# Side-chain swaps in a minibinder against a BMP family substrate-binding protein

The target was a BMP family ABC transporter substrate-binding protein from Micromonosporaceae.

Target sequence: MDKRLQGSAATGRDAGRRLPGRPSWWLGGAAAVLVAAGLATWALWPGDERPDPRSRVYTEASACLLTPAQGTTDASAAPVWAGMQQASTETRGKVSFLEVDGAQTAQNASTFLATLVNGGCDVVLAAGEAPNGAVLQGAGQFPQAKFIAVTTVDDGKSLANVVRVTDSDPARVTSRVHDLVAEVLSAKGD

Starting binder sequence: DVYVRYYYSGGASFFFRANDRQLAFLKLLASFLGRNGEQAVLQVFADPDEDYSDEEYERQFRRFRRHMLRLVRRVIRRRLRRAA

Predicted structure:
């Protein structure tokens, strides 16, 4: 059993040797040029600089949505966003969303949740598995923050600062989110 | 148009206008930076900040652009060192 040929000769040189003529420095340079070109041509993009005429109502109320990677086009997030926009139209409160980038896990989403909580949102909504996981695991660490967890999963836990929306029908989700968010935005934005 | 607040792991943030094409570019940029160890967070707002003039939005974008070019250069230098 002392044919120890595997550890000495064949493995280090043949198996790992790919000598690709890779121009890796070209790829790095090309990426920098593409980014610089995109940023430099920003002002030339068509139809971009139209200021909206707006009535100035003094409201600083803000509702923020944490979404999966596809943002407001995600199937779980779209009806939530629609309800938030309806509430914004009625109250003139501000709405925004933040996508979880990278791994779609509760652990990774917690970093993005903390950004919203610290960013001046009067209520933070979650749609999708990873955002709701972050809220349900982390809401106790932010007892002064308000959360709306839009999920059909009911784990039986009750958190004082979390309101759950457990409807499965998108139209009911939109209506429920509309009512909850409009209440928060109206109370703040007198 | 929408309004974007960009955060990066060093604590800087920028708030500026973007149309749909510009937003798509920003998402690709954030994904590229994130895959290379420079986490970027984009928050998308439906409404402007009423305290910002048009000049302040332009100033914010110029700060963002300078910052992003530095980050991209850093990422590329890091990759070149690994290849060497």
């Amino acid at each position: 059993m002392d044919k120890r040929l595997q550890g000495s000769a064949a493995t280090g040189r043949d198996a790992g040797r790919r000598l690709p003529g890779r121009p890796s420095w070209w790829l790095g340079g090309a990426a920098a040029v593409l980014v610089a070109a995109g940023l430099a041509t920003w002002a030339l993009w068509p139809g971009d600089e139209r200021p909206d005429p707006r009535s100035r109502v003094y409201t600083e109320a803000s509702a923020c949505l944490l979404t999966p990677a596809q943002g407001t086009t995600d199937a779980s997030a779209a009806p939530v966003w629609a309800g938030m926009q309806q509430a914004s139209t009625e109250t003139r409160g501000k709405v925004s969303f933040l996508e979880v980038d990278g791994a779609q896990t509760a652990q990774n989403a917690s970093t993005f949740l903390a950004t919203l909580v610290n960013g001046g949102c009067d209520v933070v909504l979650a749609a999708g598995e990873a955002p709701n996981g972050a809220v349900l695991q982390g809401a106790g660490q932010f007892p002064q923050a308000k959360f709306i967890a839009v999920t059909t999963v009911d784990d039986g836990k009750s958190l004082a600062n979390v309101v759950r929306v457990t409807d499965s029908d998108p139209a009911r989700v939109t209506s429920r989110v509309h009512d909850l968010v409009a209440e928060v935005l109206s109370a703040k934005g007198d | 148009d929408v309004y974007v607040r960009y955060y990066y792991s060093g604590g800087a943030s920028f708030f500026f206008r973007a149309n749909d094409r510009q937003l798509a570019f920003l998402k690709l940029l954030a994904s590229f930076l994130g895959r290379n160890g420079e986490q970027a967070v984009l928050q998308v707002f439906a409404d402007p900040d009423e305290d910002y003039s048009d000049e302040e939005y332009e100033r914010q974008f110029r700060r963002f652009r300078r910052h992003m070019l530095r980050l991209v250069r850093r990422v590329i230098r890091r990759r070149l060192r690994r290849a060497a």

All structures and binding effects described here were computed, and none should be taken as an experimental measurement.

## The binder's strands and first helix

The first round made the swap F16V in the binder's second strand, where F16 rested against target W42. The change did not appreciably alter predicted affinity, and the starting design remained the running best. V16 made no lasting target contact, while binder D49 gained a salt bridge and a backbone hydrogen bond to target K94. The ring's contact was apparently dispensable, or its loss was offset.

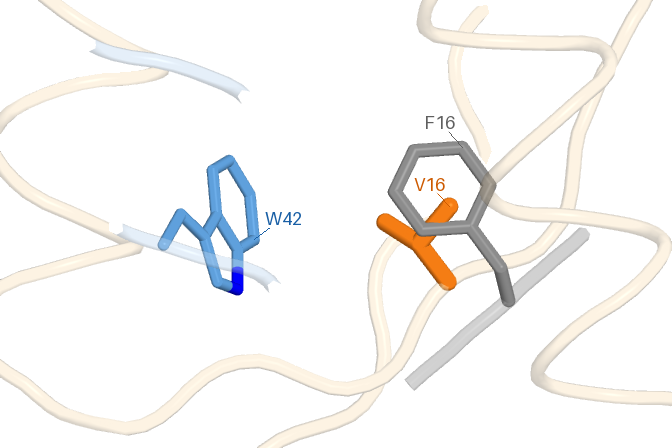
F16V beside target W42, with the old side chain in gray, the new one in orange and the target in blue. Each close-up shows one of several predicted models, with close polar atoms joined by dashes; the discussion ignores those that don't recur across predictions.

Round two paired R17Q, in the second strand, with K27I, in the first helix. Binder R17 only grazed target W42 and E49, whereas K27 formed a salt bridge with target E99. With both included, the binder was predicted to fall far below the running best. It could not be placed reliably on the target. Losing the salt bridge was a plausible cause, though neither swap was tested alone.

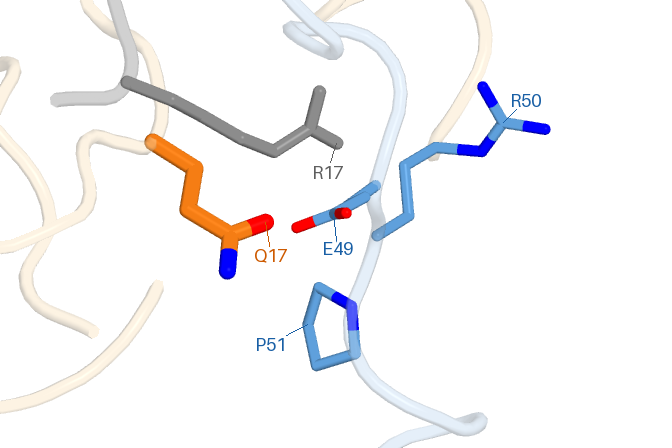
R17Q with target E49, R50 and P51.

Round three combined V41A and D47P. Binder V41, in the third strand, lay against target L98 and F112, and D47, in the following loop, formed a salt bridge with target R54. Predicted binding deteriorated versus the running best. No dependable pose emerged. Alanine offers less nonpolar surface and proline restricts the backbone, so either could have contributed.

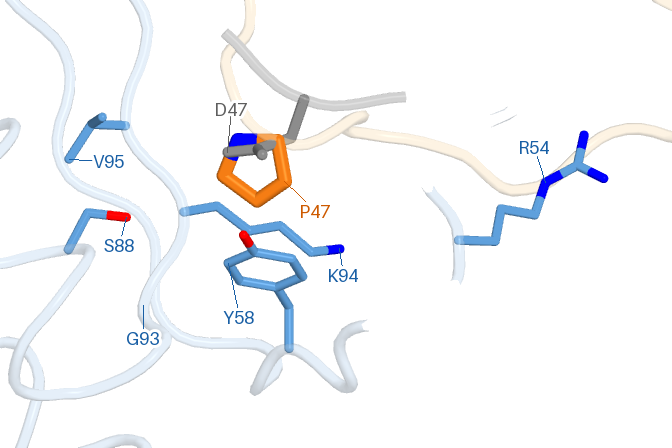
D47P with target R54, Y58, S88 and V95.

## The binder's loops and helices

Round four brought Q39F, at a binder loop position that skimmed target T111, and F61L, at a second-helix position touching target W42. Predicted binding after these swaps was essentially unchanged, and neither was kept. F39 settled against target T111 and L61 still reached W42, while other contacts came and went, perhaps cancelling out.

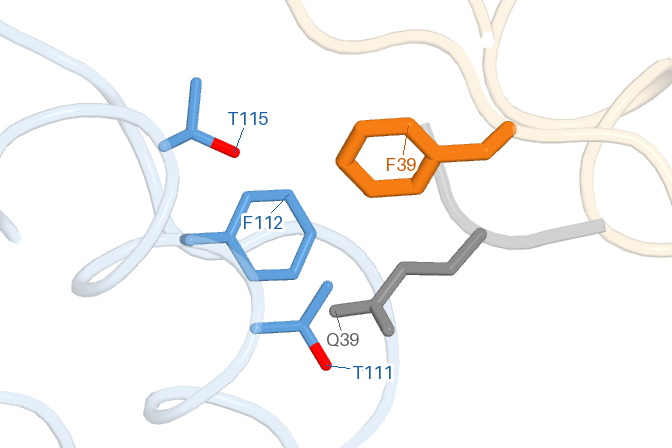
Q39F with target T111, F112 and T115.

Round five tried D47M, removing the binder carboxylate that paired with target R54. The change left computed affinity about where it was, so D47 stayed. Methionine lay against target Y58, K94 and V95, suggesting that packing by a flexible chain could make up for the salt bridge.

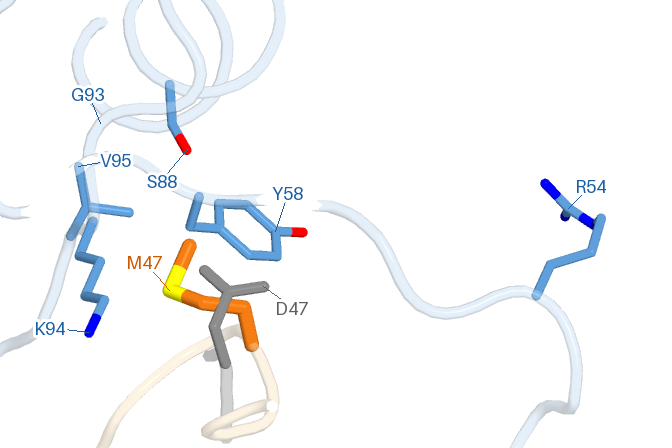
D47M with target R54, Y58, K94 and V95.

Round six made Q22L in the first helix. Binder Q22 touched target W42 and W45 and hydrogen-bonded to the W42 backbone. With leucine there, the binder was expected to underperform the running best. Its placement was uncertain, but a leucine side chain cannot form that hydrogen bond, which may have mattered.

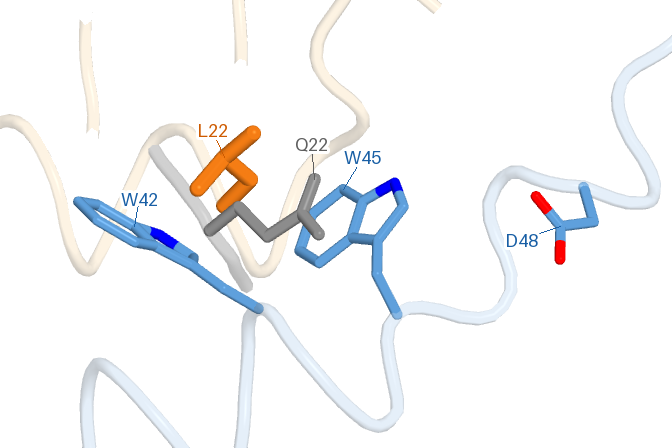
Q22L with target W42, W45 and D48.

Round seven tested D47F, putting an aromatic ring in place of the binder's partner for target R54. Modelled binding weakened versus the running best. There was no trustworthy pose to inspect. Since methionine had given up the same charge without penalty, the ring's rigid bulk seemed the likelier problem.

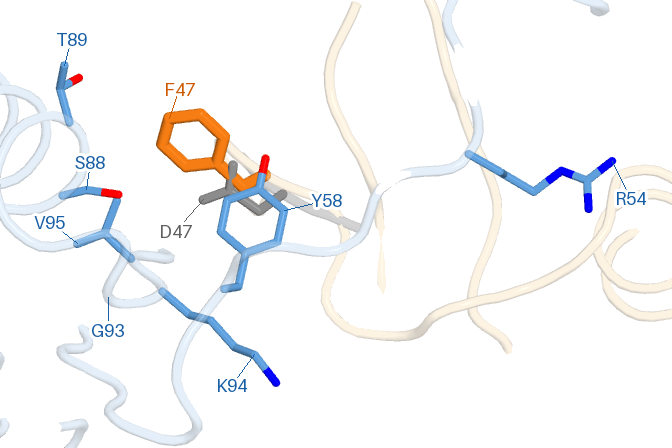
D47F with target R54, Y58, S88 and V95.

Round eight made R65I in the second helix, where binder R65 leaned on target L39. Binding after the swap was computed to be much the same, and the starting design still stood. In a shifted pose, I65 met target L44. Binder F16, A18 and Q22 lost their packing against target W42, while binder R21 gained it. Such easy rearrangement suggested a loosely defined fit in this region.

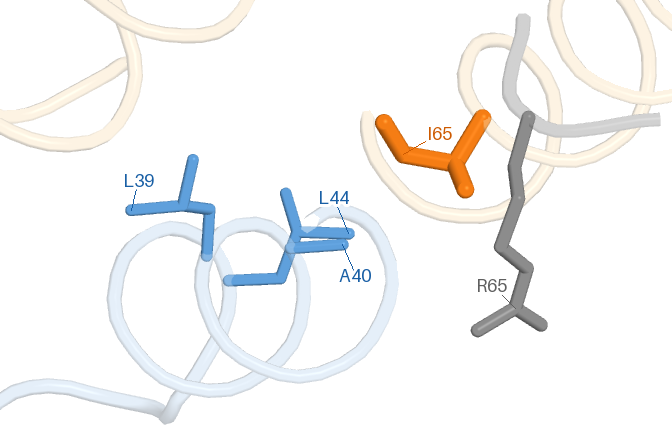
R65I with target L39, A40 and L44.

Round nine tried D47N, exchanging the binder carboxylate that faced target R54 for a neutral amide of similar size. The change increased predicted affinity, and this design became the running best. N47 hydrogen-bonded to target Y58, S88 and the backbone of V95. Both it and binder P48 rested against target Y58. Binder D49 gained a salt bridge with target K94, while binder R65 left target L39. An amide can donate hydrogen bonds as well as accept them, which probably suited this cluster of hydroxyl and backbone groups.

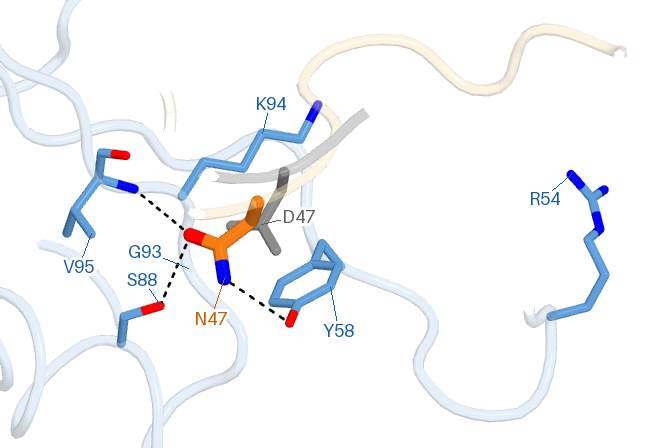
D47N with target R54, Y58, S88 and V95.

## Around target D101 and F112

Round ten added L26G and G34R to the first helix of the N47 design. Binder L26 touched target W42, and G34 had no consistent partner. With both swaps included, the binder was predicted to outbind the running best by a wide margin, and both were carried forward.

The pose moved, and R34 lay against target F112 and D101, forming a salt bridge with the latter. Binder S31 also hydrogen-bonded to D101. G26 had no stable contact, binder F32 left target A31, and N47 lost its hydrogen bond to target Y58. Arginine's long chain and charged tip plausibly suited an aromatic ring beside an acid, although removing the leucine may also have helped the binder reposition.

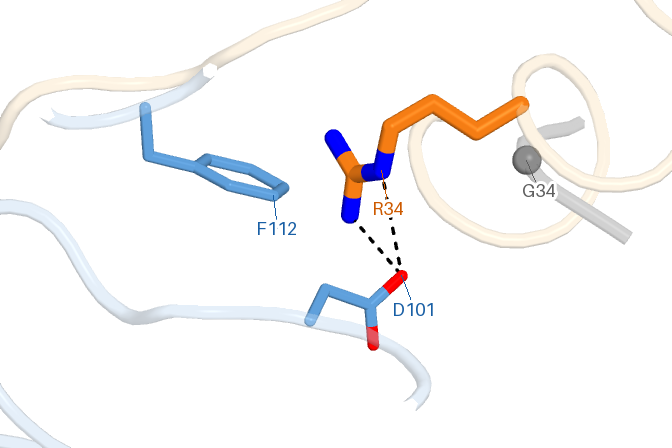
G34R with target D101 and F112.

Round eleven combined V41F with F64A. Binder V41 contacted target L98 and F112, while F64, in the second helix, had no regular target contact. Predicted binding improved over the running best, and both swaps were kept. The pose shifted again, with F41 spanning target T111, F112 and T115, and binder Y7 reaching target G119. A64 remained without a partner. The larger ring probably covered this target helix better, though an indirect effect of F64A could not be excluded.

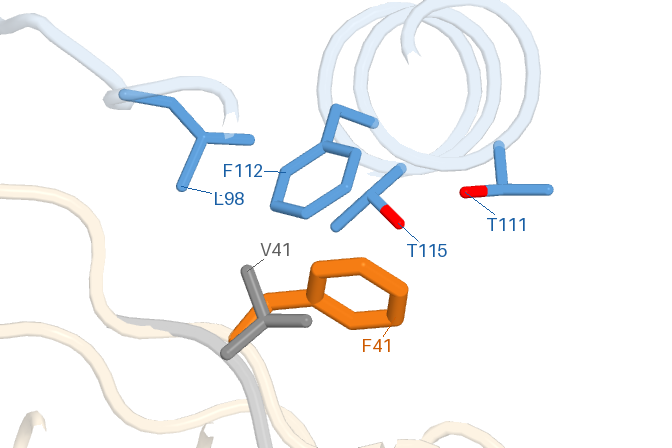
V41F with target L98, T111, F112 and T115.

## Along the target strand from K94 to E99

Round twelve paired L42F with N47R. Binder L42, in the third strand, brushed target F97 and L98. N47 touched target K94 and hydrogen-bonded to S88 and the V95 backbone. Predicted binding after these swaps was reduced, and both were dropped. F42 gained no real contact, and in the altered pose binder Y7 left target G119. R47 lay against target Y58 without asparagine's hydrogen bonds, a likely source of the decline.

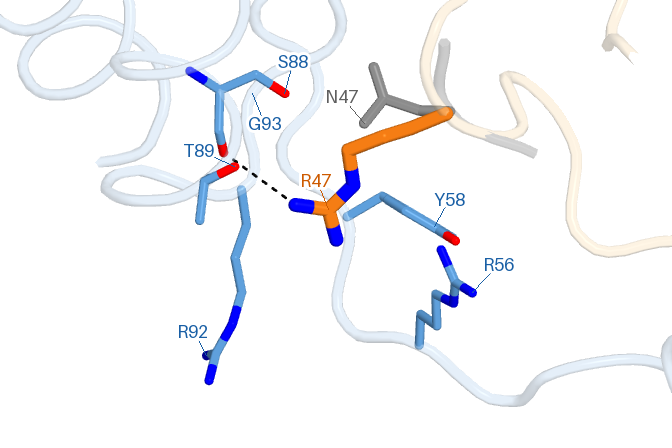
N47R with target Y58 and S88, the old binder overlaid on the new pose.

Round thirteen made F45Q in the third strand, where binder F45 sat against target S96. The change made little difference to modelled affinity and was not kept. The pose adjusted, and Q45 touched target K94 as well as S96, so an aromatic ring appeared unnecessary here.

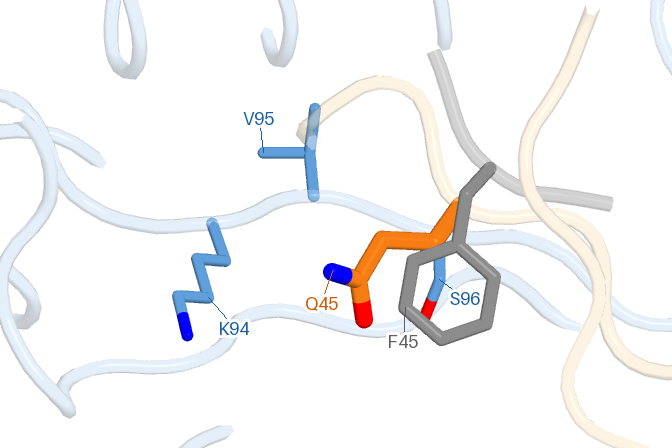
F45Q with target K94, V95 and S96.

Round fourteen placed A46F and N47W side by side in the loop. Binder A46 touched target W81 and shared a backbone hydrogen bond with V95, while N47 bonded to target S88 and V95. Carrying both swaps, the binder was expected to trail the running best by a long way. F46 kept alanine's contacts and added packing against target V95. W47 still bonded to target S88 but lost V95 and K94, and the pose moved. Two large rings may have crowded the loop, though the contacts alone did not explain so large a drop.

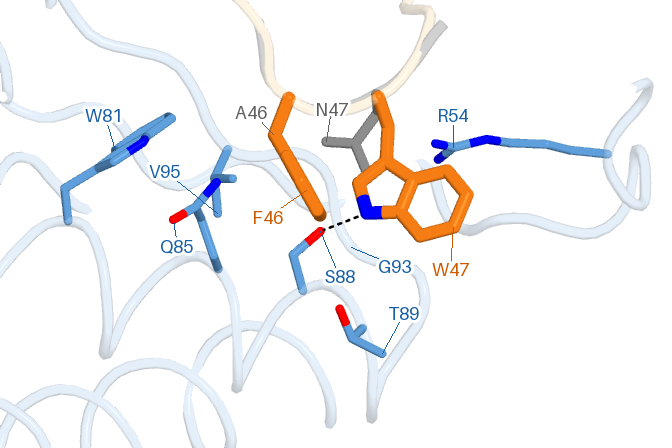
A46F and N47W with target W81, S88 and V95, the old binder overlaid on the new pose.

Round fifteen tried V44I in the third strand, where binder V44 rested on target F97 and paired with it backbone to backbone. Computed binding held steady versus the running best, which kept its valine. Isoleucine preserved both interactions, so its extra carbon seemingly added nothing useful.

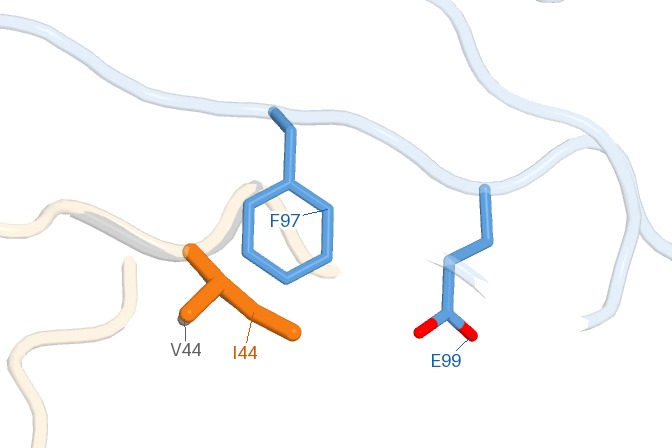
V44I with target F97 and E99.

## The target's acidic side chains

Round sixteen made R34V, replacing the binder arginine that touched target F112 and formed a salt bridge with D101. Predicted binding after the swap was lower, so R34 stayed. V34 scarcely reached target D101, the pose shifted, and binder Y7 lost target G119. This single swap supported a contribution from arginine itself, probably through its reach and charge, although valine is also less at home in a helix.

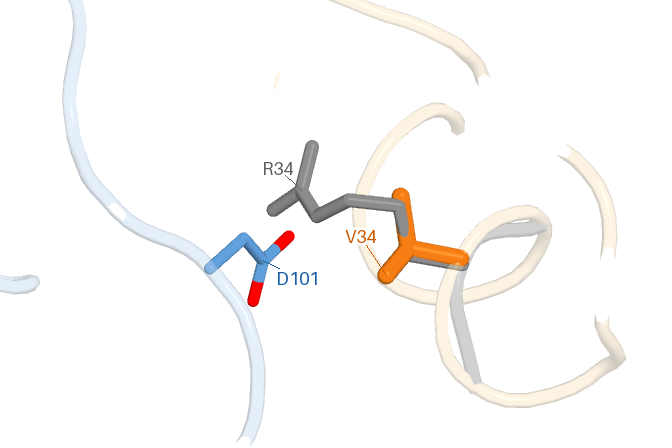
R34V with target D101, the old binder overlaid on the new pose.

Round seventeen combined K27L with D51A. Binder K27 formed the salt bridge with target E99, while loop residue D51 made only glancing contact with target D52 and S55. Together the changes decreased predicted affinity, and neither was kept. In the shifted pose, L27 hardly met target E99 and A51 just grazed target R56. Both variants lacking K27 had fared worse, pointing to the salt bridge, though each carried a second swap.

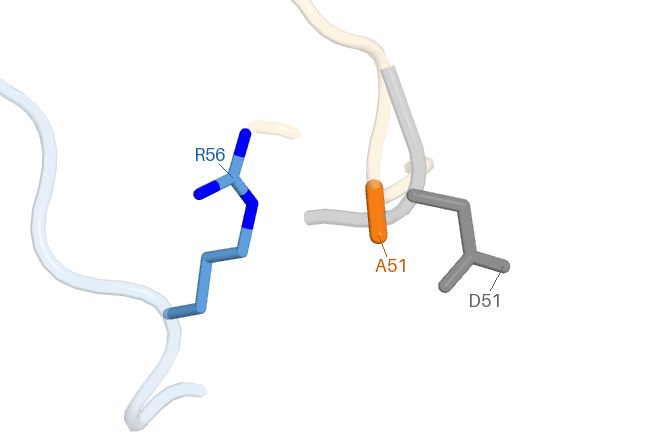
D51A with target R56, the old binder overlaid on the new pose.

## The interface as a whole

The best design overall came from round eleven and carried L26G, G34R, V41F, D47N and F64A. It was predicted to bind far better than the start, with a confidently modelled interface.

Final binder sequence: DVYVRYYYSGGASFFFRANDRQLAFGKLLASFLRRNGEQAFLQVFANPDEDYSDEEYERQFRRARRHMLRLVRRVIRRRLRRAA

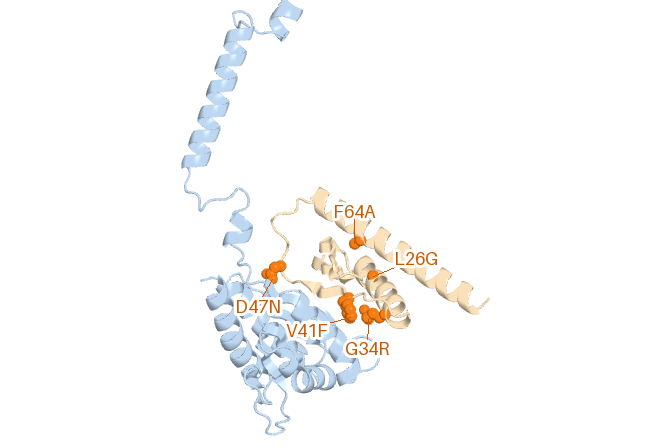
The final complex, with the target in pale blue, the binder in pale orange and side chains that differ from the start as orange spheres.

The predictions favored a binder that ran along the target's strand, with backbone hydrogen bonds from binder V44 and A46 to target F97 and V95, and a hydrogen bond from binder Q43 to target S96. They favored long, positive side chains at binder positions 27 and 34, facing target E99 and D101, with binder S31 supplying another hydrogen bond. Aromatic rings at binder positions 7 and 41 covered the target helix from T111 to G119. At binder position 47, a compact amide able to bond with target S88 and V95 did best.

Designs fared worse in the predictions when they carried nonpolar replacements for binder K27 or R34, or an aromatic residue, arginine or proline at position 47, although several of these came with a second swap. Q22L was also unfavorable in the starting design, but the early contacts around target W42 were absent from the final interface. Binder positions 44 and 45 tolerated isoleucine and glutamine, respectively, with no predicted gain.